Engineer: What is the starting design, and how does it sit on the target?

The target is histone H1 from Flavobacterium, possibly a single domain: MTFEQIKKLMRYGDYAILGEMLRINTEAAKMRFLRGDKEAKRAMELIVGTRKKMIAEFIKKRKNAPQS

The binder is an antibody Fv: VH: QVQLVQSGAEVKKPGASVKVSCKASGYTFTDSLINWMRQAPGQGLEWMGWINVKERFPTYADKFQGRVTFTLDTSISTAYMELSRLRSDDTAVYYCARDIKYGDYYVIDYWGQGTLVTVSS VL: DVVMTQSPLSLPVTLGQPASISCRSSQSLRINKDNSYLHWYLQKPGQSPQLLIYLASKRFSGVPDRFSGSGSGTDFTLKISRVEAEDVGVYYCMQALDLPLTFGQGTKLEIK

Predicted structure:
């Protein structure tokens, strides 16, 4: 994904998750990402991609579940 | 030997634009960001923004958003800063500086020699 | 914006004596337990700034070992163990943790 594509998919809490992955505080993680750091970019791609898959899978299961 | 060489001094009238160049040598230009700072006469340093050379993506300080543009010509390892709608309080020395990764963190290490821009009527 | 406050703003020093410059940030600059995003620069008369210390305590290549940086979080110190004539100029701290990047006001070191 491009840097611009990733930013469009990001949400407010994603820098905190990035910080946990990089083992640094949220603001430092944000600044590594904003500077175009390769590791930070890959980690953020994983965050946004995993969230999309998780949401899509949950919605698919709800549509297939018996209605009450 | 890392070197950033800037274009020469400029005198401009209010309302004009100025474009300052910054030619990098002695390292792989695409490994870095180029930051732009300015220093008014007798004053401290003020960050204007940066551009990631590889991604070609600028970030501007809010104060300069809408008046400043950062561009690149990677074929000659050169960054440009253009400031428009100049006013007298834009009189300053403008610096480019290399921002590059040391270990896990980016550091602004080498600065250009500075370009004096004088805005007067 | 993160405000960087230096003290003193003017520092006359006798040759061969130690000097100490303080920098305080309005917000923590801590990256992790070991590193803070604080750099020190020297601007010699008529020159552009040059990097002395990065990440609060790391000496940049070619910088003499009489320069040292310490501190973390919000309070930082640059020390010169024995001031030499070539150390004259304005010292700036800069934070690189949050946008916009911001500098202290500068400390002018002079030989008295």
């Amino acid at each position: 994904m491009t840097f611009e594509q990733i930013k469009k998919l990001m949400r407010y809490g994603d820098y905190a998750i990035l910080g946990e992955m990089l083992r640094i505080n949220t603001e430092a993680a944000k600044m590594r990402f904003l500077r175009g750091d390769k590791e930070a970019k890959r980690a953020m791609e994983l965050i946004v991609g995993t969230r999309k898959k998780m949401i899509a899978e949950f919605i698919k299961k709800r549509k297939n579940a018996p209605q009450s | 030997q890392v070197q950033l060489v800037q274009s020469g001094a400029e005198v401009k009238k209010p309302g004009a634009s100025v474009k300052v160049s910054c030619k990098a040598s002695g390292y792989t230009f695409t490994d870095s960001l180029i930051n732009w700072m300015r220093q008014a006469p007798g004053q401290g340093l003020e960050w204007m923004g940066w551009i990631n050379v590889k991604e070609r993506f600028p970030t501007y300080a809010d104060k300069f958003q809408g008046r400043v543009t950062f561009t690149l010509d990677t074929s000659i390892s050169t960054a440009y800063m253009e400031l428009s709608r100049l006013r007298s309080d834009d009189t300053a020395v403008y610096y480019c500086a290399r921002d590059i990764k040391y270990g896990d963190y980016y550091v602004i290490d080498y600065w250009g020699q500075g370009t004096l821009v004088t805005v007067s009527s | 914006d993160v405000v960087m406050t230096q003290s003193p703003l003017s520092l006359p020093v006798t040759l061969g004596q130690p000097a100490s410059i303080s920098c305080r940030s309005s917000q923590s600059l801590r990256i992790n337990k070991d590193n803070s995003y604080l750099h020190w620069y020297l601007q010699k008369p008529g020159q552009s700034p040059q990097l002395l210390i990065y990440l609060a305590s790391k000496r940049f290549s070619g910088v003499p070992d009489r320069f040292s940086g310490s501190g973390s979080g919000t309070d930082f110190t640059l020390k010169i163990s024995r001031v030499e004539a070539e150390d004259v100029g304005v010292y700036y701290c800069m934070q690189a943790l949050d946008l916009p990047l911001t500098f202290g006001q500068g400390t002018k070191l002079e030989i008295k």

Analyst: Every structure and outcome here is computed, and none comes from a binding measurement. Numbering is sequential along each chain, with H: and L: marking the binder's heavy and light chains; target residues have no prefix.

H:L33, H:W50 and H:Y106 surround R35, which forms a salt bridge with H:D99 and hydrogen bonds with H:N52 and L:A96. H:F57 rests against F3 and E4, while the light chain's loops lie along the stretch from I24 to M31.

Engineer: I'm worried H:D104S might wreck binding. Should I be?

Analyst: No, it is predicted to leave binding about the same. This CDR-H3 position hydrogen-bonds to R32 through its backbone, which serine preserves. An acid near E39 goes away, but so does the packing of H:Y105 against R32, so the effects may cancel. The start remains the parent sequence, the best design so far.

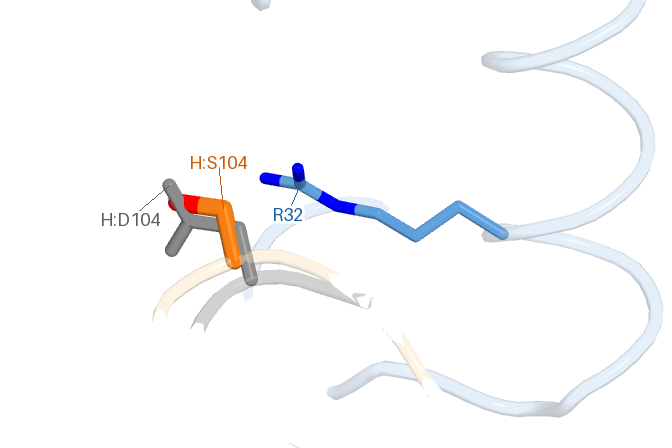
H:D104S beside target R32, with the old side chain gray, the new one orange and target residues blue. Dashes in these pictures mark polar contacts in a single prediction; a bond that most other predictions lack is treated as absent in the text.

Engineer: Claim: H:L33D/L:L97D binds better than the parent sequence. Agree or disagree?

Analyst: Disagree; it is predicted to bind worse. H:L33 touches R35 and L:L97 touches E27 and A28, but the variant has no reliable placement to compare. Losing nonpolar packing, or bringing an acid toward E27, could be responsible. Neither edit is kept.

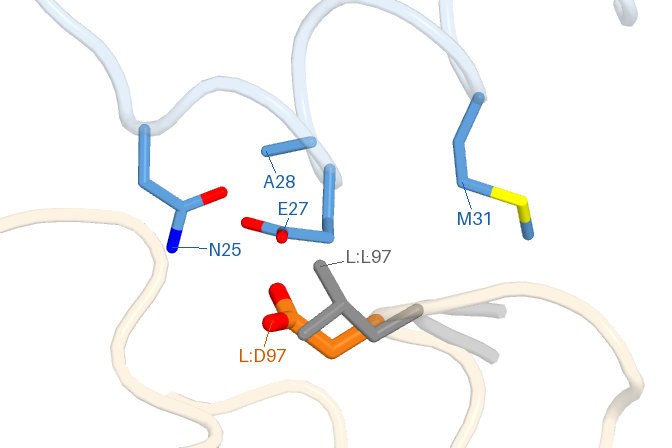
L:L97D with target N25, E27, A28 and M31.

Engineer: Suppose L:D98H is introduced. What happens to binding?

Analyst: It is predicted to improve greatly. The CDR-L3 aspartate sits near E27, acid against acid, whereas the mostly neutral histidine packs against that residue. Trading repulsion for contact plausibly explains the gain, even though H:D99 loses its salt bridge to R35 and H:F57 loosens from E4. L:D98H joins the parent sequence.

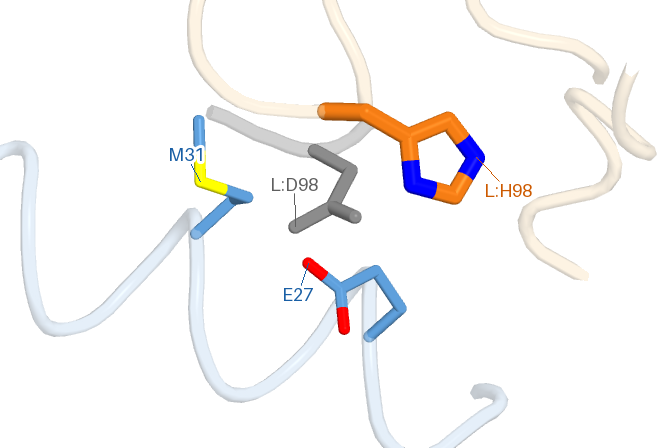
L:D98H with target E27 and M31.

Engineer: Should I worry that H:F57M/H:D99S might harm binding?

Analyst: Yes, binding is predicted to worsen. H:F57 now only grazes E4 and K7, and methionine settles against F3. H:D99 still brushes R35, while serine makes no lasting contact. Removing negative charge near that arginine may be the cost, but this trial cannot separate the edits. Both are dropped.

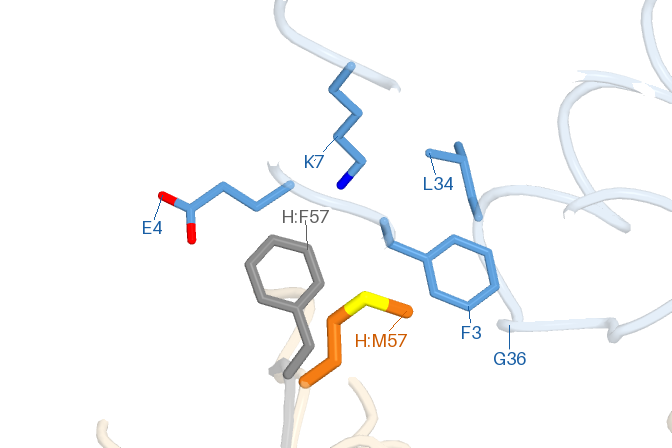
H:F57M with target F3, E4, K7, L34 and G36.

Engineer: Claim: H:D99E/L:I31V beats the parent sequence. Agree or disagree?

Analyst: Agree, its modelled binding is better. Glutamate, one carbon longer than aspartate, reaches R35 to pack and form a salt bridge. The smaller valine gives up isoleucine's packing against I24 and A28 and its backbone bond to N25. Elsewhere, H:W50 gains a hydrogen bond to the L34 backbone and H:F57 closes onto E4 and K7, while H:Y105 leaves R32. Neither edit is isolated, and both carry forward.

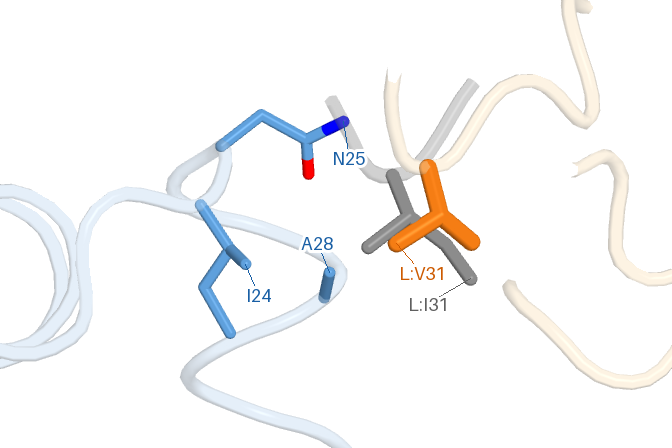
L:I31V with target I24, N25 and A28.

Engineer: Suppose the next trial is H:E55Y/H:F57S/L:A96L. What happens?

Analyst: Binding is expected to weaken. Tyrosine at H:55 touches F3 and G36 but forfeits the salt bridge to K41. Serine loses the whole patch that H:F57 covers: F3, E4, K7, F33 and L34. The backbone bond from L:96 to R35 survives. Either heavy-chain loss could matter, and the parent sequence stands.

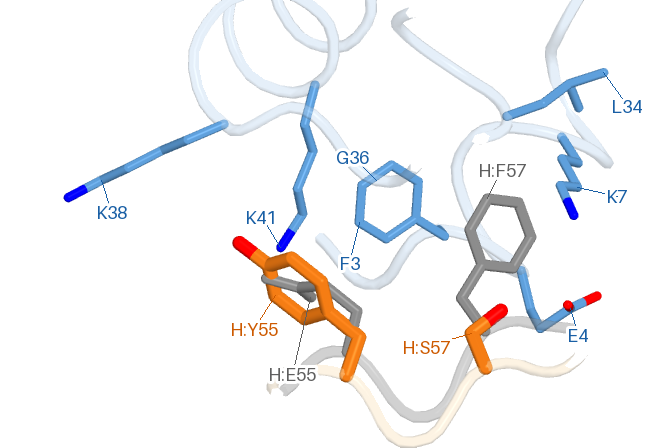
H:F57S/H:E55Y with target F3, E4, K7, L34, G36, K38 and K41.

Engineer: I'm worried about H:L33D/H:Y106N/L:L97W. Should I be?

Analyst: Yes, predicted binding is far worse, so none is kept. In the parent sequence, H:L33 and H:Y106 flank R35, H:Y106 also hydrogen-bonds to D37, and L:L97 meets E27 and A28. The variant's position is too uncertain to read contacts from. Short polar side chains may leave R35 poorly enclosed, and tryptophan may not fit leucine's space.

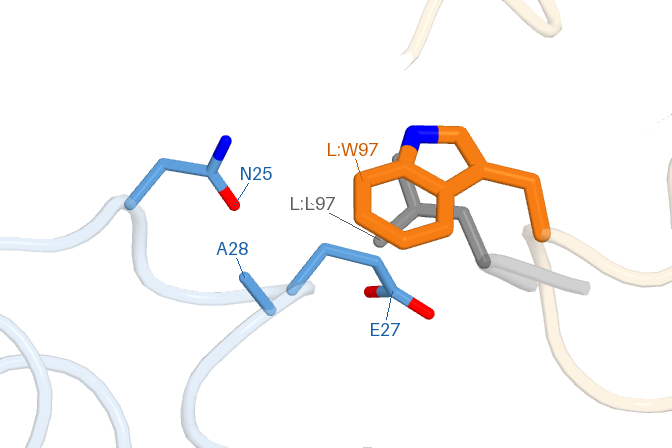
L:L97W with target N25, E27 and A28.

Engineer: Claim: H:K54E makes a better binder. Agree or disagree?

Analyst: Disagree; the prediction is about equal. This CDR-H2 lysine has no stable contact, while glutamate forms a salt bridge with K38. The new contact brings no clear benefit, perhaps because water competes for both charges. The parent sequence keeps lysine.

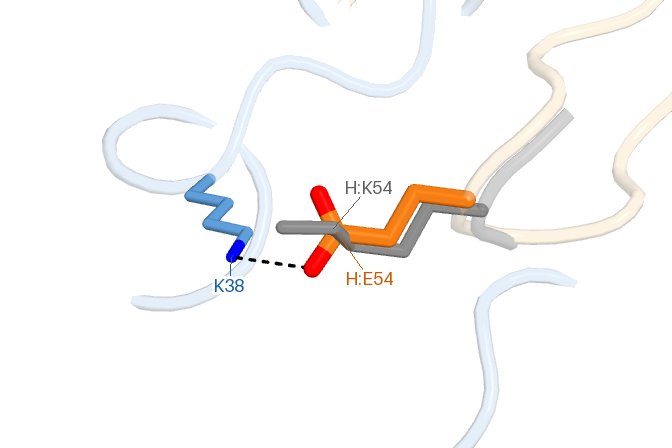
H:K54E with target K38.

Engineer: Suppose H:F57K goes in alone. What happens to binding?

Analyst: It is predicted to weaken, so phenylalanine stays. Lysine forms a salt bridge with E4, but sits near the positive K7 and abandons the ring's broad packing, including F3 and L34. H:W50 also loses its bond to L34. One charge pair apparently cannot repay those costs.

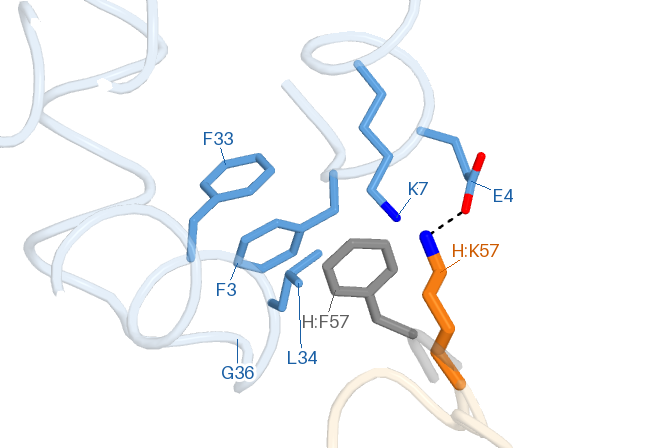
H:F57K with target F3, E4, K7, F33, L34 and G36.

Engineer: Should I worry that H:E55Y/H:F57K/L:V31I will wreck binding?

Analyst: No, computed binding hardly changes. Lysine again trades packing for a position near K7, and tyrosine swaps the K41 bridge for contact with G36. Isoleucine in CDR-L1, however, regains I24 and A28 and hydrogen-bonds to N25. That may offset the losses, though its share is not isolated. Nothing carries forward.

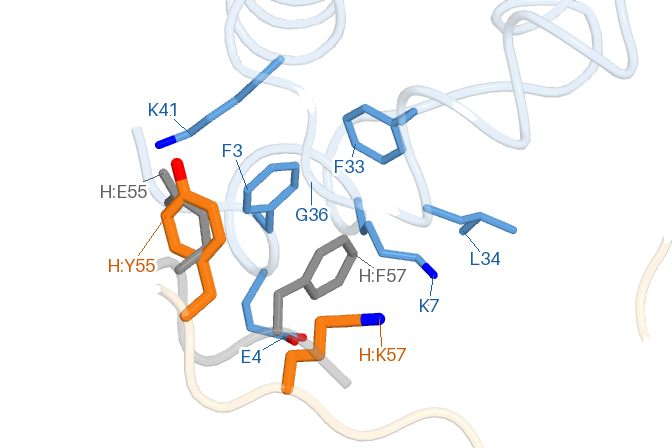
H:F57K/H:E55Y with target F3, E4, K7, F33, L34, G36 and K41.

Engineer: Claim: H:F57R/L:A96G improves on the parent sequence. Agree or disagree?

Analyst: Disagree; they are predicted to bind about equally. Arginine covers less than phenylalanine, but unlike lysine it keeps F3 and hydrogen-bonds to the L34 backbone, which may compensate. Glycine retains the backbone bond to R35. Elsewhere, H:E55 loses F3 and K41, while H:D104 gains packing against R32. The parent sequence is unchanged.

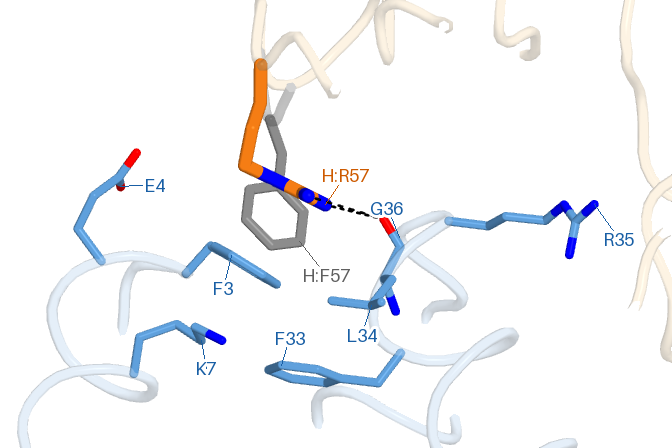
H:F57R with target F3, E4, K7, F33, L34, R35 and G36.

Engineer: Suppose H:W50D/H:F57W/L:L97K is introduced. What then?

Analyst: Binding is expected to weaken sharply, and the edits are dropped. They replace the H:W50 ring against M31, L34 and R35, the H:F57 ring around F3, and the leucine against E27 and A28. No dependable arrangement emerges for the variant. Putting charges in nonpolar packing positions is a plausible cause, but no single edit can be blamed.

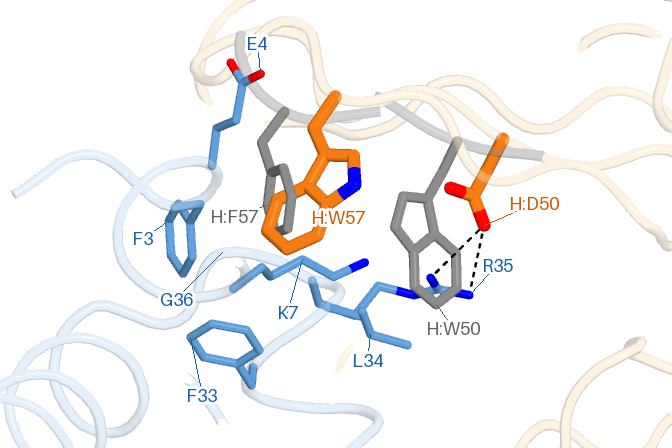
H:F57W/H:W50D with target F3, E4, K7, F33, L34, R35 and G36.

Engineer: I'm worried H:F57K/L:A96L might hurt. Should I be?

Analyst: Yes, modelled binding worsens. Lysine loses the ring's packing and lies near K7, this time without a bridge to E4. Leucine keeps alanine's backbone bond to R35. The result resembles H:F57K alone, suggesting that leucine offers no rescue. Neither is retained.

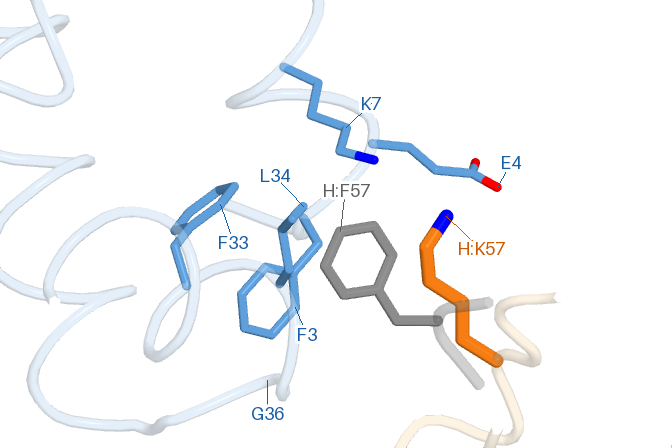
H:F57K with target F3, E4, K7, F33, L34 and G36.

Engineer: Claim: H:F57K/H:I108P/L:A96P is the better binder. Agree or disagree?

Analyst: Disagree; it is predicted to bind worse. Lysine again faces K7 in place of the ring's packing, H:W50 lets go of L34, and H:E55 loses K41. H:108 has no persistent target contact either way, and L:96 still bonds to R35. Prolines restrict the backbone and could shift the loops, but their role is unresolved. The parent sequence holds.

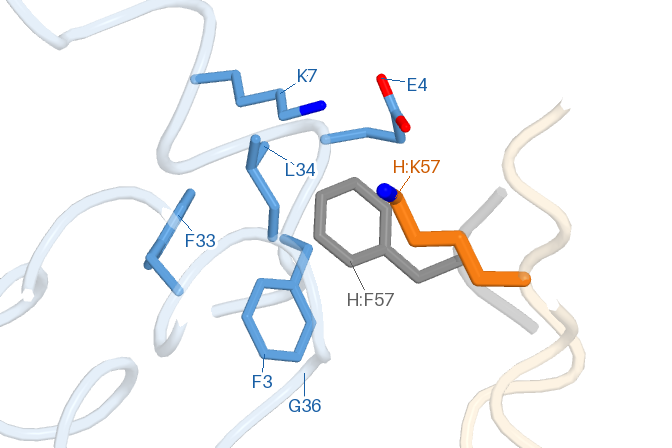
H:F57K with target F3, E4, K7, F33, L34 and G36.

Engineer: Suppose the binder takes L:R30Y/L:L97K. What happens?

Analyst: Predicted binding weakens, so both are set aside. Tyrosine preserves the backbone bond from L:30 to N25. Lysine only skims N25, E27, A28 and M31, where leucine sits snugly against E27 and A28. Lost packing is a reasonable suspect, with no salt bridge to E27 to replace it, though L:R30Y may contribute.

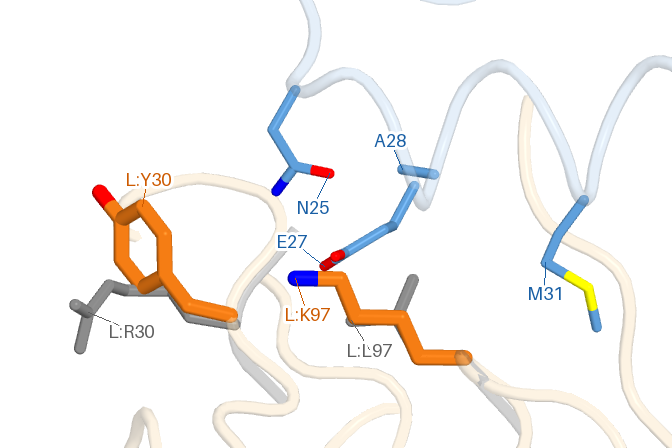
L:L97K/L:R30Y with target N25, E27, A28 and M31.

Engineer: Should I worry that H:K54E/H:F57R/L:V31I might damage binding?

Analyst: No, it is predicted to enhance it. Glutamate bridges to K38 from a previously idle position. Arginine replaces the ring's broad coverage with F3 packing and a bond to the L34 backbone. Isoleucine restores the contacts with I24, N25 and A28 that valine largely lacks. H:D104 and H:Y105 also close against R32, although H:W50 loses L34 and H:E55 loses F3. Since H:K54E alone changes little, the gain may depend on the combination. All three enter the parent sequence.

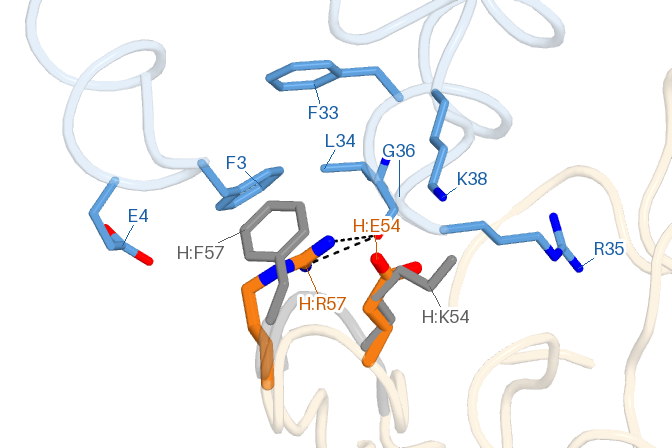
H:F57R/H:K54E with target F3, E4, F33, L34, R35, G36 and K38.

Engineer: Which design is best overall?

Analyst: The one carrying H:K54E/H:F57R/H:D99E/L:D98H, with L:31 back at its original isoleucine. It is predicted to bind far better than the start, with a confidently modelled interface.

Its sequence is: VH: QVQLVQSGAEVKKPGASVKVSCKASGYTFTDSLINWMRQAPGQGLEWMGWINVEERRPTYADKFQGRVTFTLDTSISTAYMELSRLRSDDTAVYYCAREIKYGDYYVIDYWGQGTLVTVSS VL: DVVMTQSPLSLPVTLGQPASISCRSSQSLRINKDNSYLHWYLQKPGQSPQLLIYLASKRFSGVPDRFSGSGSGTDFTLKISRVEAEDVGVYYCMQALHLPLTFGQGTKLEIK

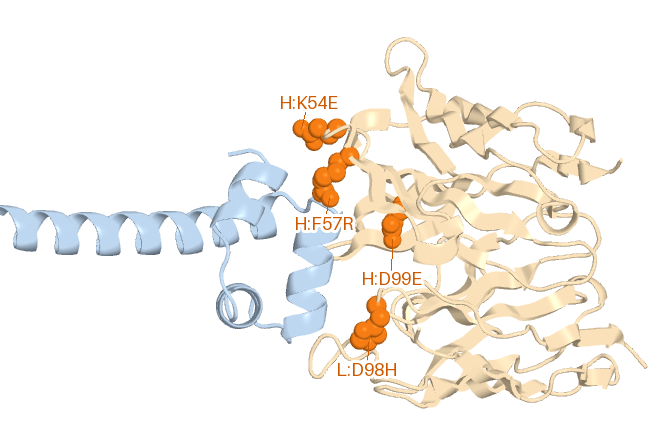
The whole final complex, with the target pale blue, the binder pale orange and side chains that differ from the start as orange spheres.

Engineer: What does this target want from a binder?

Analyst: The predictions favor enclosing R35 with nonpolar and aromatic side chains at H:L33, H:W50 and H:Y106, plus an acid long enough to reach it at H:99. Near E27, they favor histidine over aspartate at L:98, the clearest single-edit gain, and leucine at L:97. At H:57, they favor phenylalanine or arginine, both able to engage F3 and L34. Isoleucine at L:31 and glutamate at H:54 suit the best combination, though neither shows a benefit alone.

They disfavor lysine at H:57 beside K7 unless other changes compensate. They also disfavor combinations that put short polar residues in the packing positions around R35 or replace L:L97, although those trials cannot assign individual blame. Overall, they favor preserving packing and relieving the repulsion at E27 over simply adding salt bridges.